# Side-chain replacements in a minibinder against a HicB-like antitoxin

The target, from a bacterial HicB-like antitoxin domain-containing protein: MARILRELQFKVLIEQDEDGIFVASVPAIPGCHTQGDTYEEAIRNIKETIELCLEESRENKSYFEKIDWSETEKDKTRFLGVAEIPIKFSFS

The starting minibinder, 65 residues long: PPKFYNKEIRKRIRKAQKIVKNIDELSREKLIETLKELEELEKYFSDDYYYVEFYIIERKIRKKL

A model of the two together, with the target as the first chain:
Amino acid sequence: MARILRELQFKVLIEQDEDGIFVASVPAIPGCHTQGDTYEEAIRNIKETIELCLEESRENKSYFEKIDWSETEKDKTRFLGVAEIPIKFSFS
Amino acid sequence: PPKFYNKEIRKRIRKAQKIVKNIDELSREKLIETLKELEELEKYFSDDYYYVEFYIIERKIRKKL
Repeated sequence: MARILRELQFKVLIEQDEDGIFVASVPAIPGCHTQGDTYEEAIRNIKETIELCLEESRENKSYFEKIDWSETEKDKTRFLGVAEIPIKFSFS
Repeated sequence: PPKFYNKEIRKRIRKAQKIVKNIDELSREKLIETLKELEELEKYFSDDYYYVEFYIIERKIRKKL
């Protein structure tokens, strides 16, 4: 039986921690995190980690069901990024 | 990001992540050492932040041993 290849799109959050290390995360895939010494290394590593997680999901139904597959559909709009916006607020 | 990890634990996690990317080149002794380190690091994981790759690679290592 032949498999039908589908192109999936994953949003990746990239941060730089307090030690200067690049940390990559995939919100749609539980536990999908990696690191790199450079931005480019983190991108290479997270691609490999995504592939590993997807391979695992083929054999682990519980993990397959935890992945947010709706977030992997090609957008009809153009994704431009994520922003941080500071807001001052008093809790009392 | 491992916001609750101290600097030493973060360094161990970074080192482990580099090793797990290429376990096919590791000796049996290094695989055993790596498995033990992964199991220790997992004690610091939470439901909100964990490295699923470590659990996946542990199973792959156990199959090789």

The site has an acidic patch (target E18, D19 and D37), a stretch from target P30 to G36, and a helix bearing target N45, T49, L52 and E56. The binder's first helix runs past the acidic patch, a loop lies against target P30, G31 and H33, and its third helix meets the target helix.

All structures and effects described here are predictions from a structural model, plausible but untested. Each round modifies the baseline, the best design so far.

## Round 1: I56F

In the binder's third helix, I56 rests against target L52 and E56. What does a larger, aromatic side chain do here?

Prediction: The variant is expected to bind worse, and the baseline stays. F56 meets target C53, E56 and Y63. Binder K7 gains contact with target D19, but binder R14 loses its salt bridge and K21 its hydrogen bonds, suggesting that the ring shifts the whole binder.

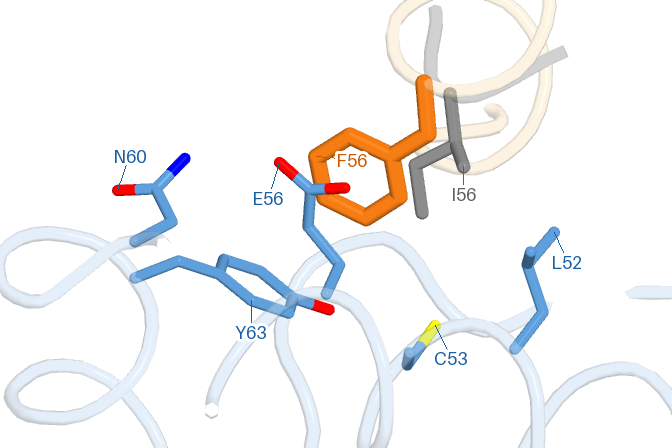
I56F near target L52, C53, E56 and Y63, with the old side chain gray, the new one orange and target residues blue. The close-ups each come from a single predicted structure, whose polar contacts are dashed; a bond that most other predictions lack is treated as absent in the text.

## Round 2: Q17L + Y49S

First-helix Q17 hydrogen-bonds to target Q35 and the backbone of H33 and Q35, while loop residue Y49 lies against target H33. Can leucine and serine stand in?

Prediction: The pair is computed to be strongly unfavorable, with no reliable placement on the target. Lost hydrogen bonds or the missing ring could be responsible.

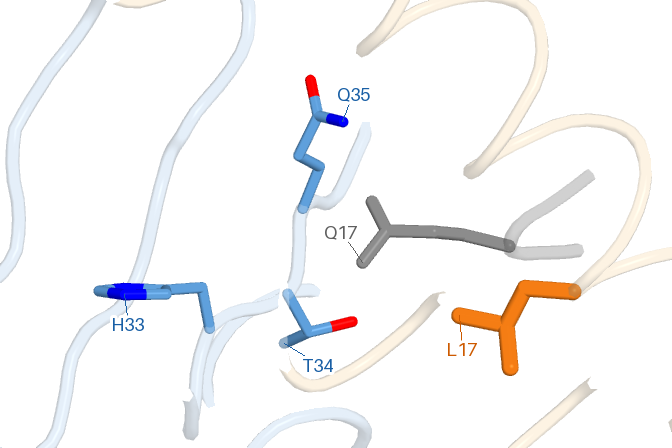
Q17L, overlaid on the earlier pose, beside target H33, T34 and Q35.

## Round 3: P1Y

At the binder's N-terminus, P1 only grazes target E15. How does tyrosine fare there?

Prediction: It is computed to be unfavorable. Y1 lies against target E15 and hydrogen-bonds to it, so the contacts do not explain the decline.

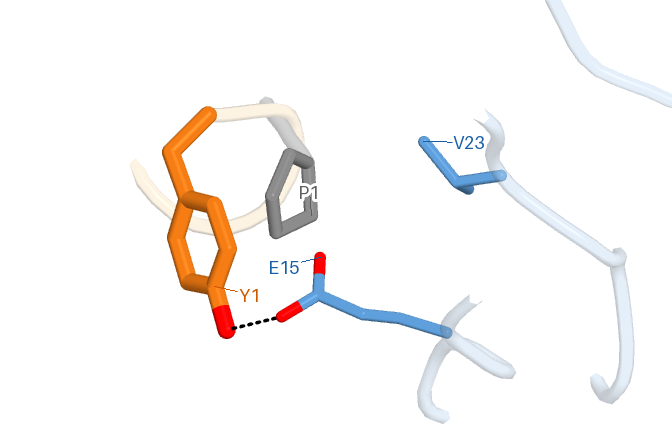
P1Y with target E15 and V23.

## Round 4: K60H

The binder's K60, in the third helix, makes only glancing contact with target L52 and E55. Does histidine change anything?

Prediction: Binding is expected to be about the same, so K60 stays. H60 still brushes target L52, suggesting that lysine's full charge is dispensable.

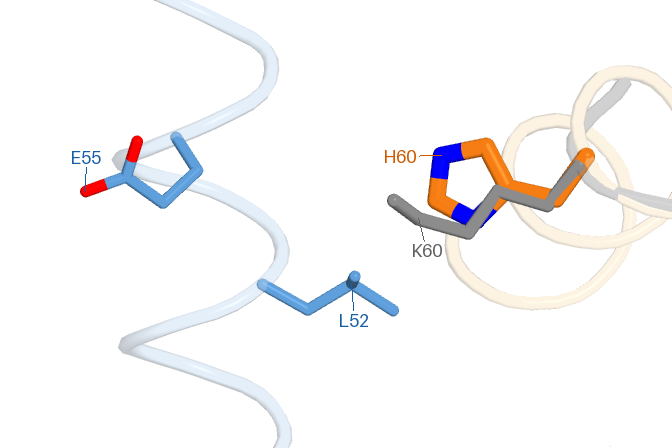
K60H with target L52 and E55.

## Round 5: K60L

What if the same binder lysine, on the fringe of target L52 and E55, becomes leucine?

Prediction: This design is predicted to bind far worse and has no dependable pose. Since histidine is tolerated, the position may prefer a polar residue, though its sparse contacts cannot explain so large an effect.

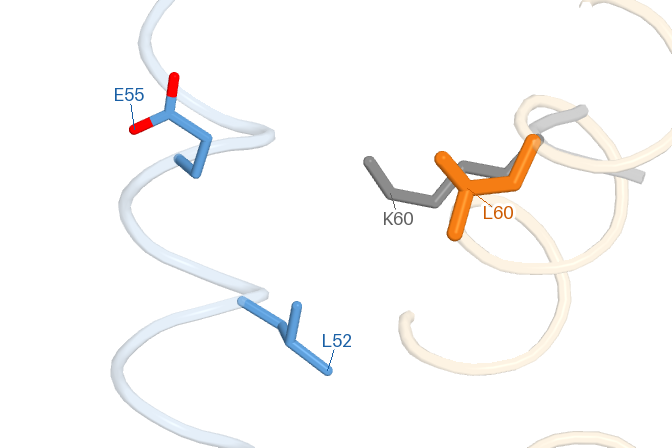
K60L with target L52 and E55.

## Round 6: Q17R + Y50F

Binder Q17 hydrogen-bonds to the target strand at H33 and Q35, and binder Y50, in the loop, covers target P30 and G31. What follows from arginine and phenylalanine?

Prediction: Together they are computed to be highly unfavorable. R17 hydrogen-bonds to target T34 and T49, while F50 keeps its packing and adds a backbone hydrogen bond to target H33. Binder K21 loses its hold on target N45 and T49, perhaps displaced by the arginine, although neither replacement is tested alone.

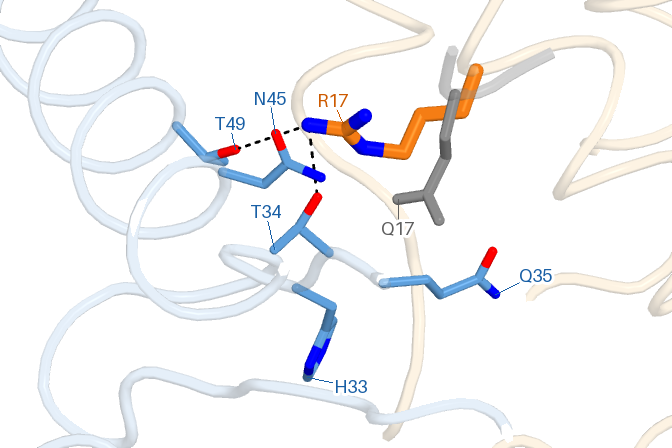
Q17R with target H33, T34, Q35, N45 and T49.

## Round 7: V52L

Early in the binder's third helix, V52 nestles against target G31 and Y63 and shares a backbone hydrogen bond with that glycine. What does one more carbon do?

Prediction: The variant is predicted to bind much worse, and its placement becomes uncertain. Such a close backbone approach probably leaves little room for leucine.

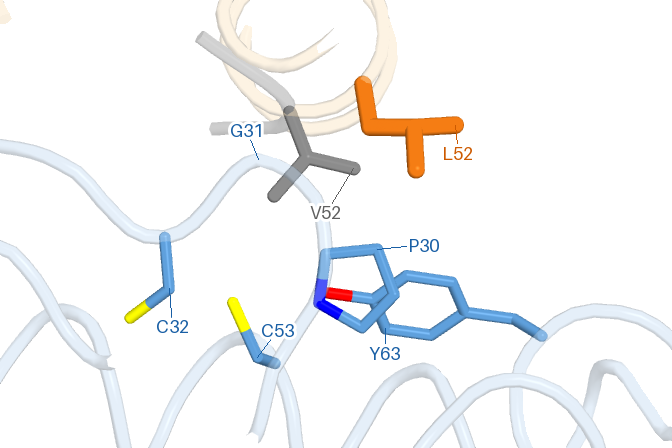
V52L, overlaid on the earlier pose, near target G31, C53 and Y63.

## Round 8: R10M + Q17N

On the binder's first helix, R10 forms salt bridges with target E18 and D19, and Q17 bonds to target H33 and Q35. How do methionine and a shorter amide compare?

Prediction: Computed binding is far worse, with no trustworthy pose. Removing a positive charge beside two carboxylates is a plausible cost, but it cannot be separated from the effect of Q17N.

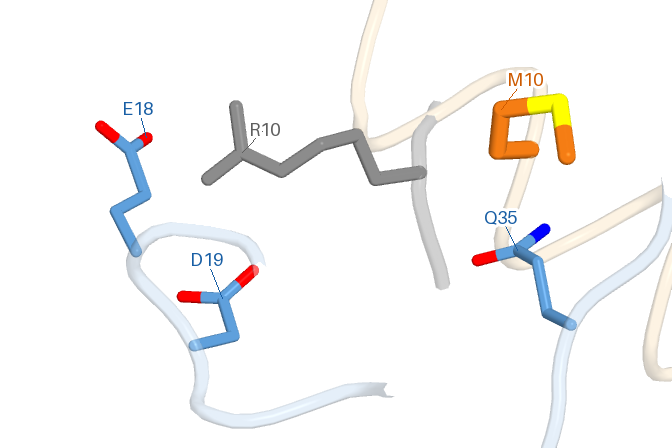
R10M, overlaid on the earlier pose, with target E18, D19 and Q35.

## Round 9: Y51F + R59F

Binder loop residue Y51 leans on target H33, and third-helix R59 forms a salt bridge with target E56. What happens when both become phenylalanine?

Prediction: The change is computed to be very unfavorable, leaving no well-defined complex. Phenylalanine offers neither arginine's charge nor tyrosine's hydroxyl, and either loss may matter.

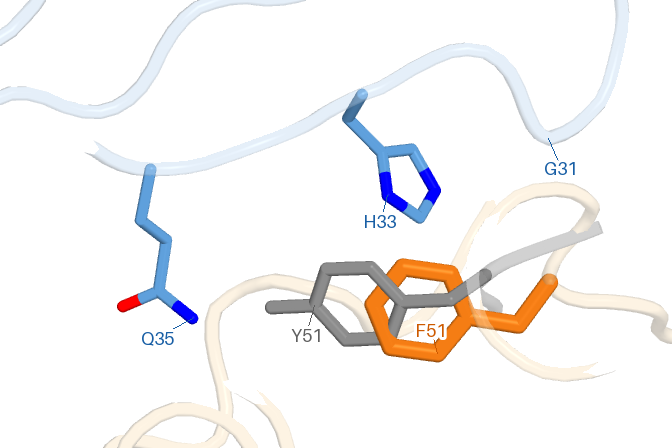
Y51F with target G31, H33 and Q35.

## Round 10: Q17T

Binder Q17 touches target T34 and hydrogen-bonds to target H33 and Q35. What does the shorter threonine do on its own?

Prediction: The design is predicted to bind better and becomes the baseline. T17 only skims target T34 and Q35, so the contacts do not account for the gain. Perhaps a compact side chain lets the helix sit more comfortably against the strand.

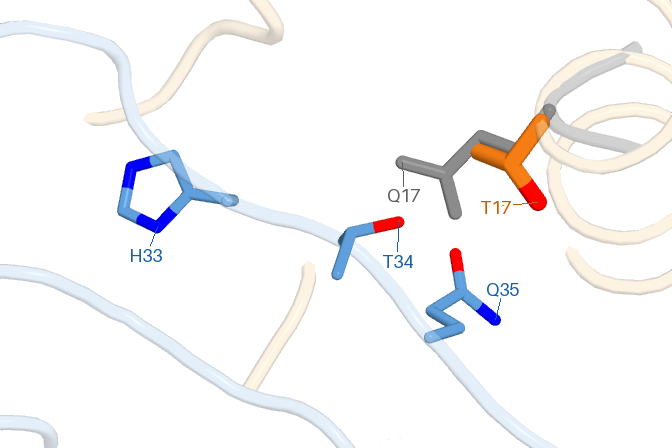
Q17T with target H33, T34 and Q35.

## Round 11: K7L + R14H

In the binder's first helix, K7 scarcely reaches target D19, while R14 forms a salt bridge with it and rests on target I21. What comes of exchanging these charges for leucine and histidine?

Prediction: The pair is computed to be favorable and joins Q17T in the baseline. H14 fits against target I21, Q35 and G36 and hydrogen-bonds to Q35 and D37, and binder T17 now settles against target Q35. L7 remains peripheral. A compact ring that both packs and hydrogen-bonds seems suited to this spot, but the credit belongs to the pair.

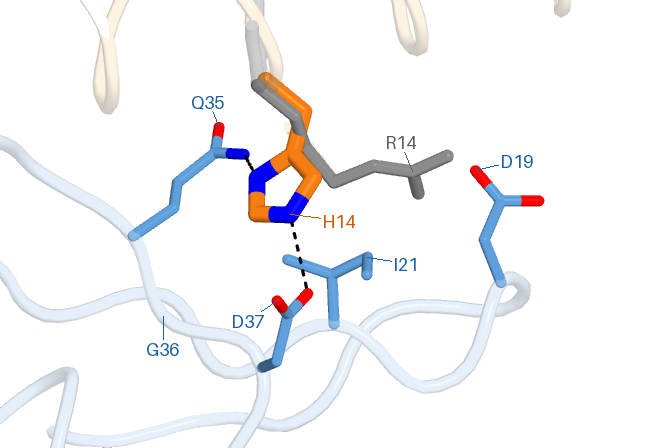
R14H with target D19, I21, Q35, G36 and D37.

## Round 12: E53S + I56V

In the binder's third helix, E53 now hydrogen-bonds to target T49 and lies along T49 and L52. Binder I56 contacts target L52 and E56. What if both shrink?

Prediction: The result is predicted to bind far worse than the new baseline. S53 keeps only target L52, while V56 retains its partners. Binder V52 gains contacts, but binder T17 loosens from target Q35 and binder K21 loses target T49. Giving up the hydrogen bonds to that threonine may be the cost.

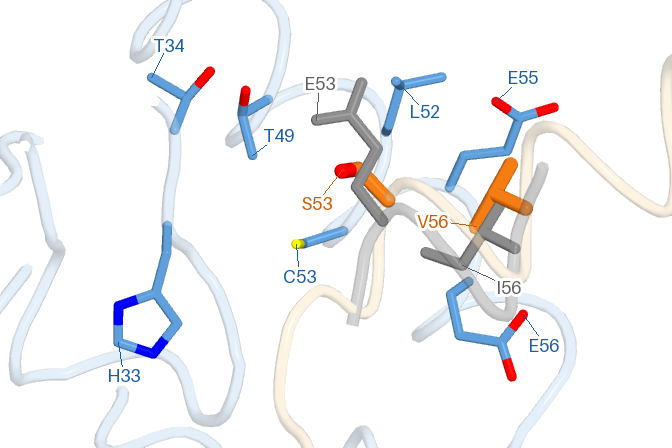
E53S + I56V with target T49, L52, C53 and E56.

## Round 13: T17M + Y51R

Binder T17 sits against target Q35, and binder Y51 now hydrogen-bonds to that glutamine as well as touching target H33. How do two long, flexible side chains fare?

Prediction: They are computed to be strongly unfavorable, and the binder cannot be placed reliably. Methionine may crowd the strand, or arginine may be a poor substitute for the ring.

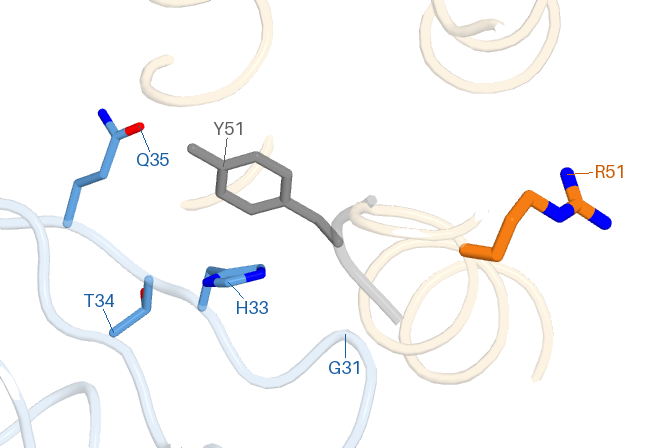
Y51R, overlaid on the earlier pose, near target H33, T34 and Q35.

## Round 14: Y49K

In the binder's loop, Y49 lies against target H33. Can lysine take its place?

Prediction: This single replacement is predicted to bind much worse, with no convincing pose. The target histidine likely favors a broad aromatic partner over a flexible, charged one.

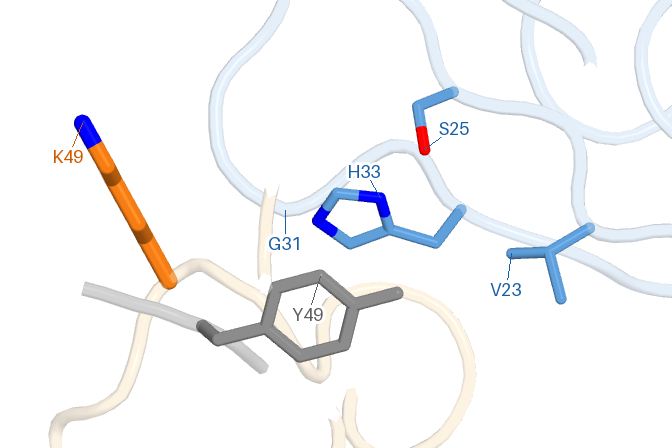
Y49K, overlaid on the earlier pose, near target V23, S25 and H33.

## Round 15: L7M + E53L

Binder L7 just brushes target D19, while binder E53 contacts target L52 and hydrogen-bonds to target T49. What do methionine and leucine bring?

Prediction: The combination is computed to be very unfavorable, and its docking is uncertain. Leucine cannot supply the side-chain hydrogen bond, which would fit round 12, but position 53 is not changed alone in either case.

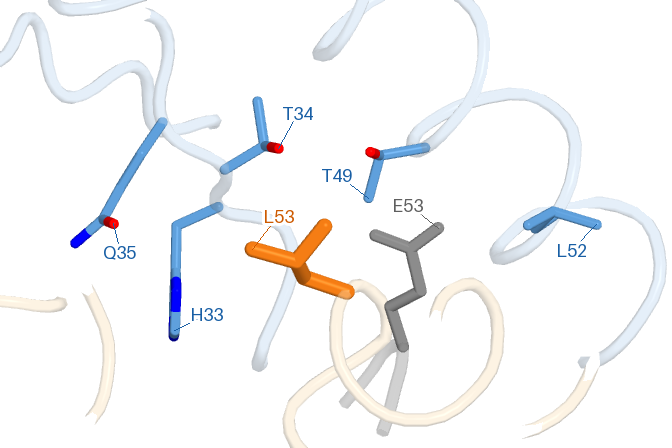
E53L with target H33, T34, T49 and L52.

## Round 16: T17M + Y49G

Binder T17 and Y49 rest on target Q35 and H33, respectively. What if the first grows and the second loses its side chain?

Prediction: Binding is expected to be far worse, with no settled arrangement. Glycine removes the ring and may loosen the loop, in keeping with Y49K, though methionine could also contribute.

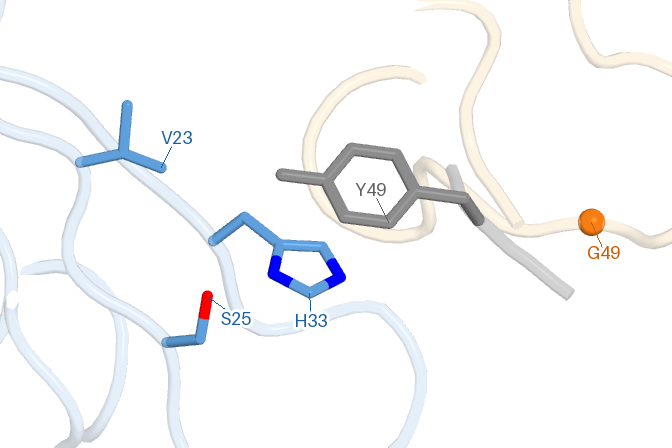
Y49G, overlaid on the earlier pose, with target V23, S25 and H33.

## Round 17: H14K

Binder H14 contacts target I21, Q35 and G36 and hydrogen-bonds to Q35 and D37. How does lysine do in these acidic surroundings?

Prediction: It is computed to be highly unfavorable. K14 keeps only the contact with target I21, suggesting that shape and hydrogen-bond geometry matter more here than positive charge.

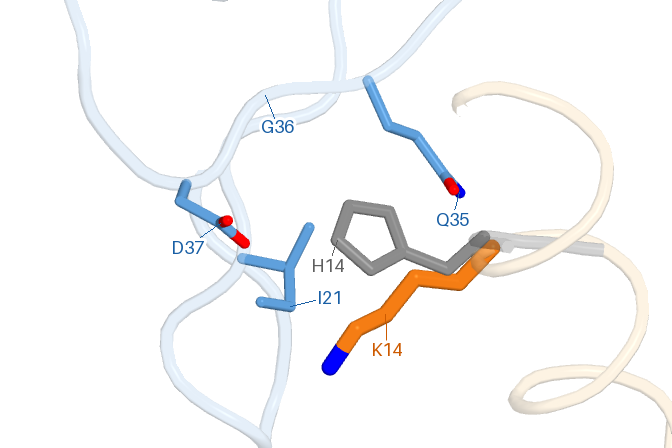
H14K with target I21, Q35, G36 and D37.

## Round 18: I13L

The binder's I13, in the first helix, hardly touches target Q35. Does moving its branch point matter?

Prediction: The variant is predicted to bind far worse and lacks a reliable pose. The interface contacts offer no explanation; isoleucine might instead support the binder's own fold.

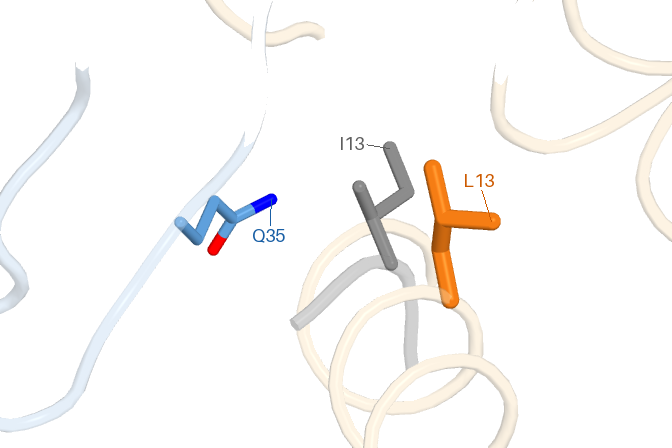
I13L, overlaid on the earlier pose, beside target Q35.

## Round 19: L7N

Binder L7 lies at the very edge of contact with target D19. What does a polar amide do there?

Prediction: Computed binding is essentially unchanged, and L7 stays. N7 is just as peripheral, so the position seems not to need a hydrophobic residue.

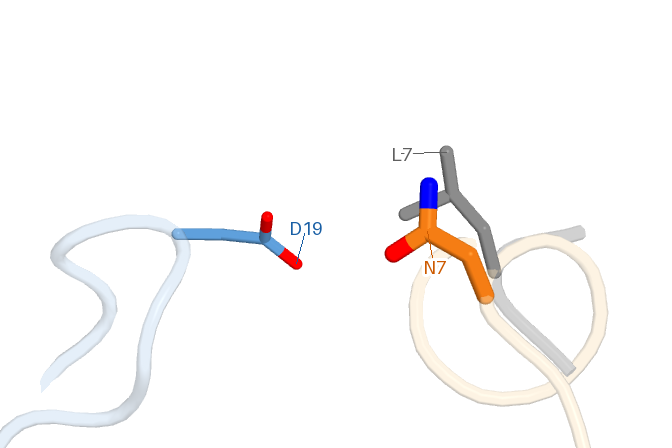
L7N beside target D19.

## The resulting design

The best design carries K7L + R14H + Q17T and is predicted to bind far better than the start, with a confidently modelled interface.

Its sequence: PPKFYNLEIRKRIHKATKIVKNIDELSREKLIETLKELEELEKYFSDDYYYVEFYIIERKIRKKL

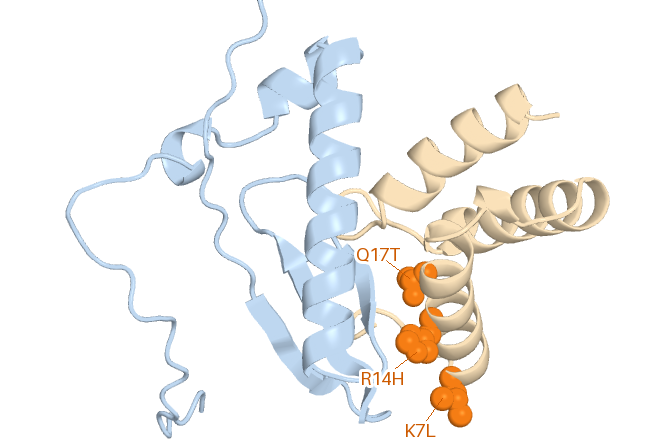
The whole final complex, with the target pale blue, the binder pale orange and the side chains that differ from the start as orange spheres.

## What does this target want from a binder?

Along the binder's first helix, the predictions favor histidine at 14, against target I21, Q35, G36 and D37, and a compact threonine at 17. Around them, binder R10 and K18 pair with the acidic patch, and binder K21 hydrogen-bonds to target N45 and T49.

In the binder's loop, they favor tyrosines at 49 to 51 over target P30, G31 and H33, with the clearest evidence at 49. A small valine at 52 follows, close to target G31. Further along the third helix, binder E53 bonds to target T49, binder I56 and I57 cover target L52, and binder R59 pairs with target E56, although support for keeping 53 and 59 comes only from paired replacements.

The predictions disfavor extra bulk at binder positions 52 and 56, lysine at 14 or 49, leucine at 13 or 60, and tyrosine at 1. Those last three positions show that a residue with little contact is not necessarily free to change.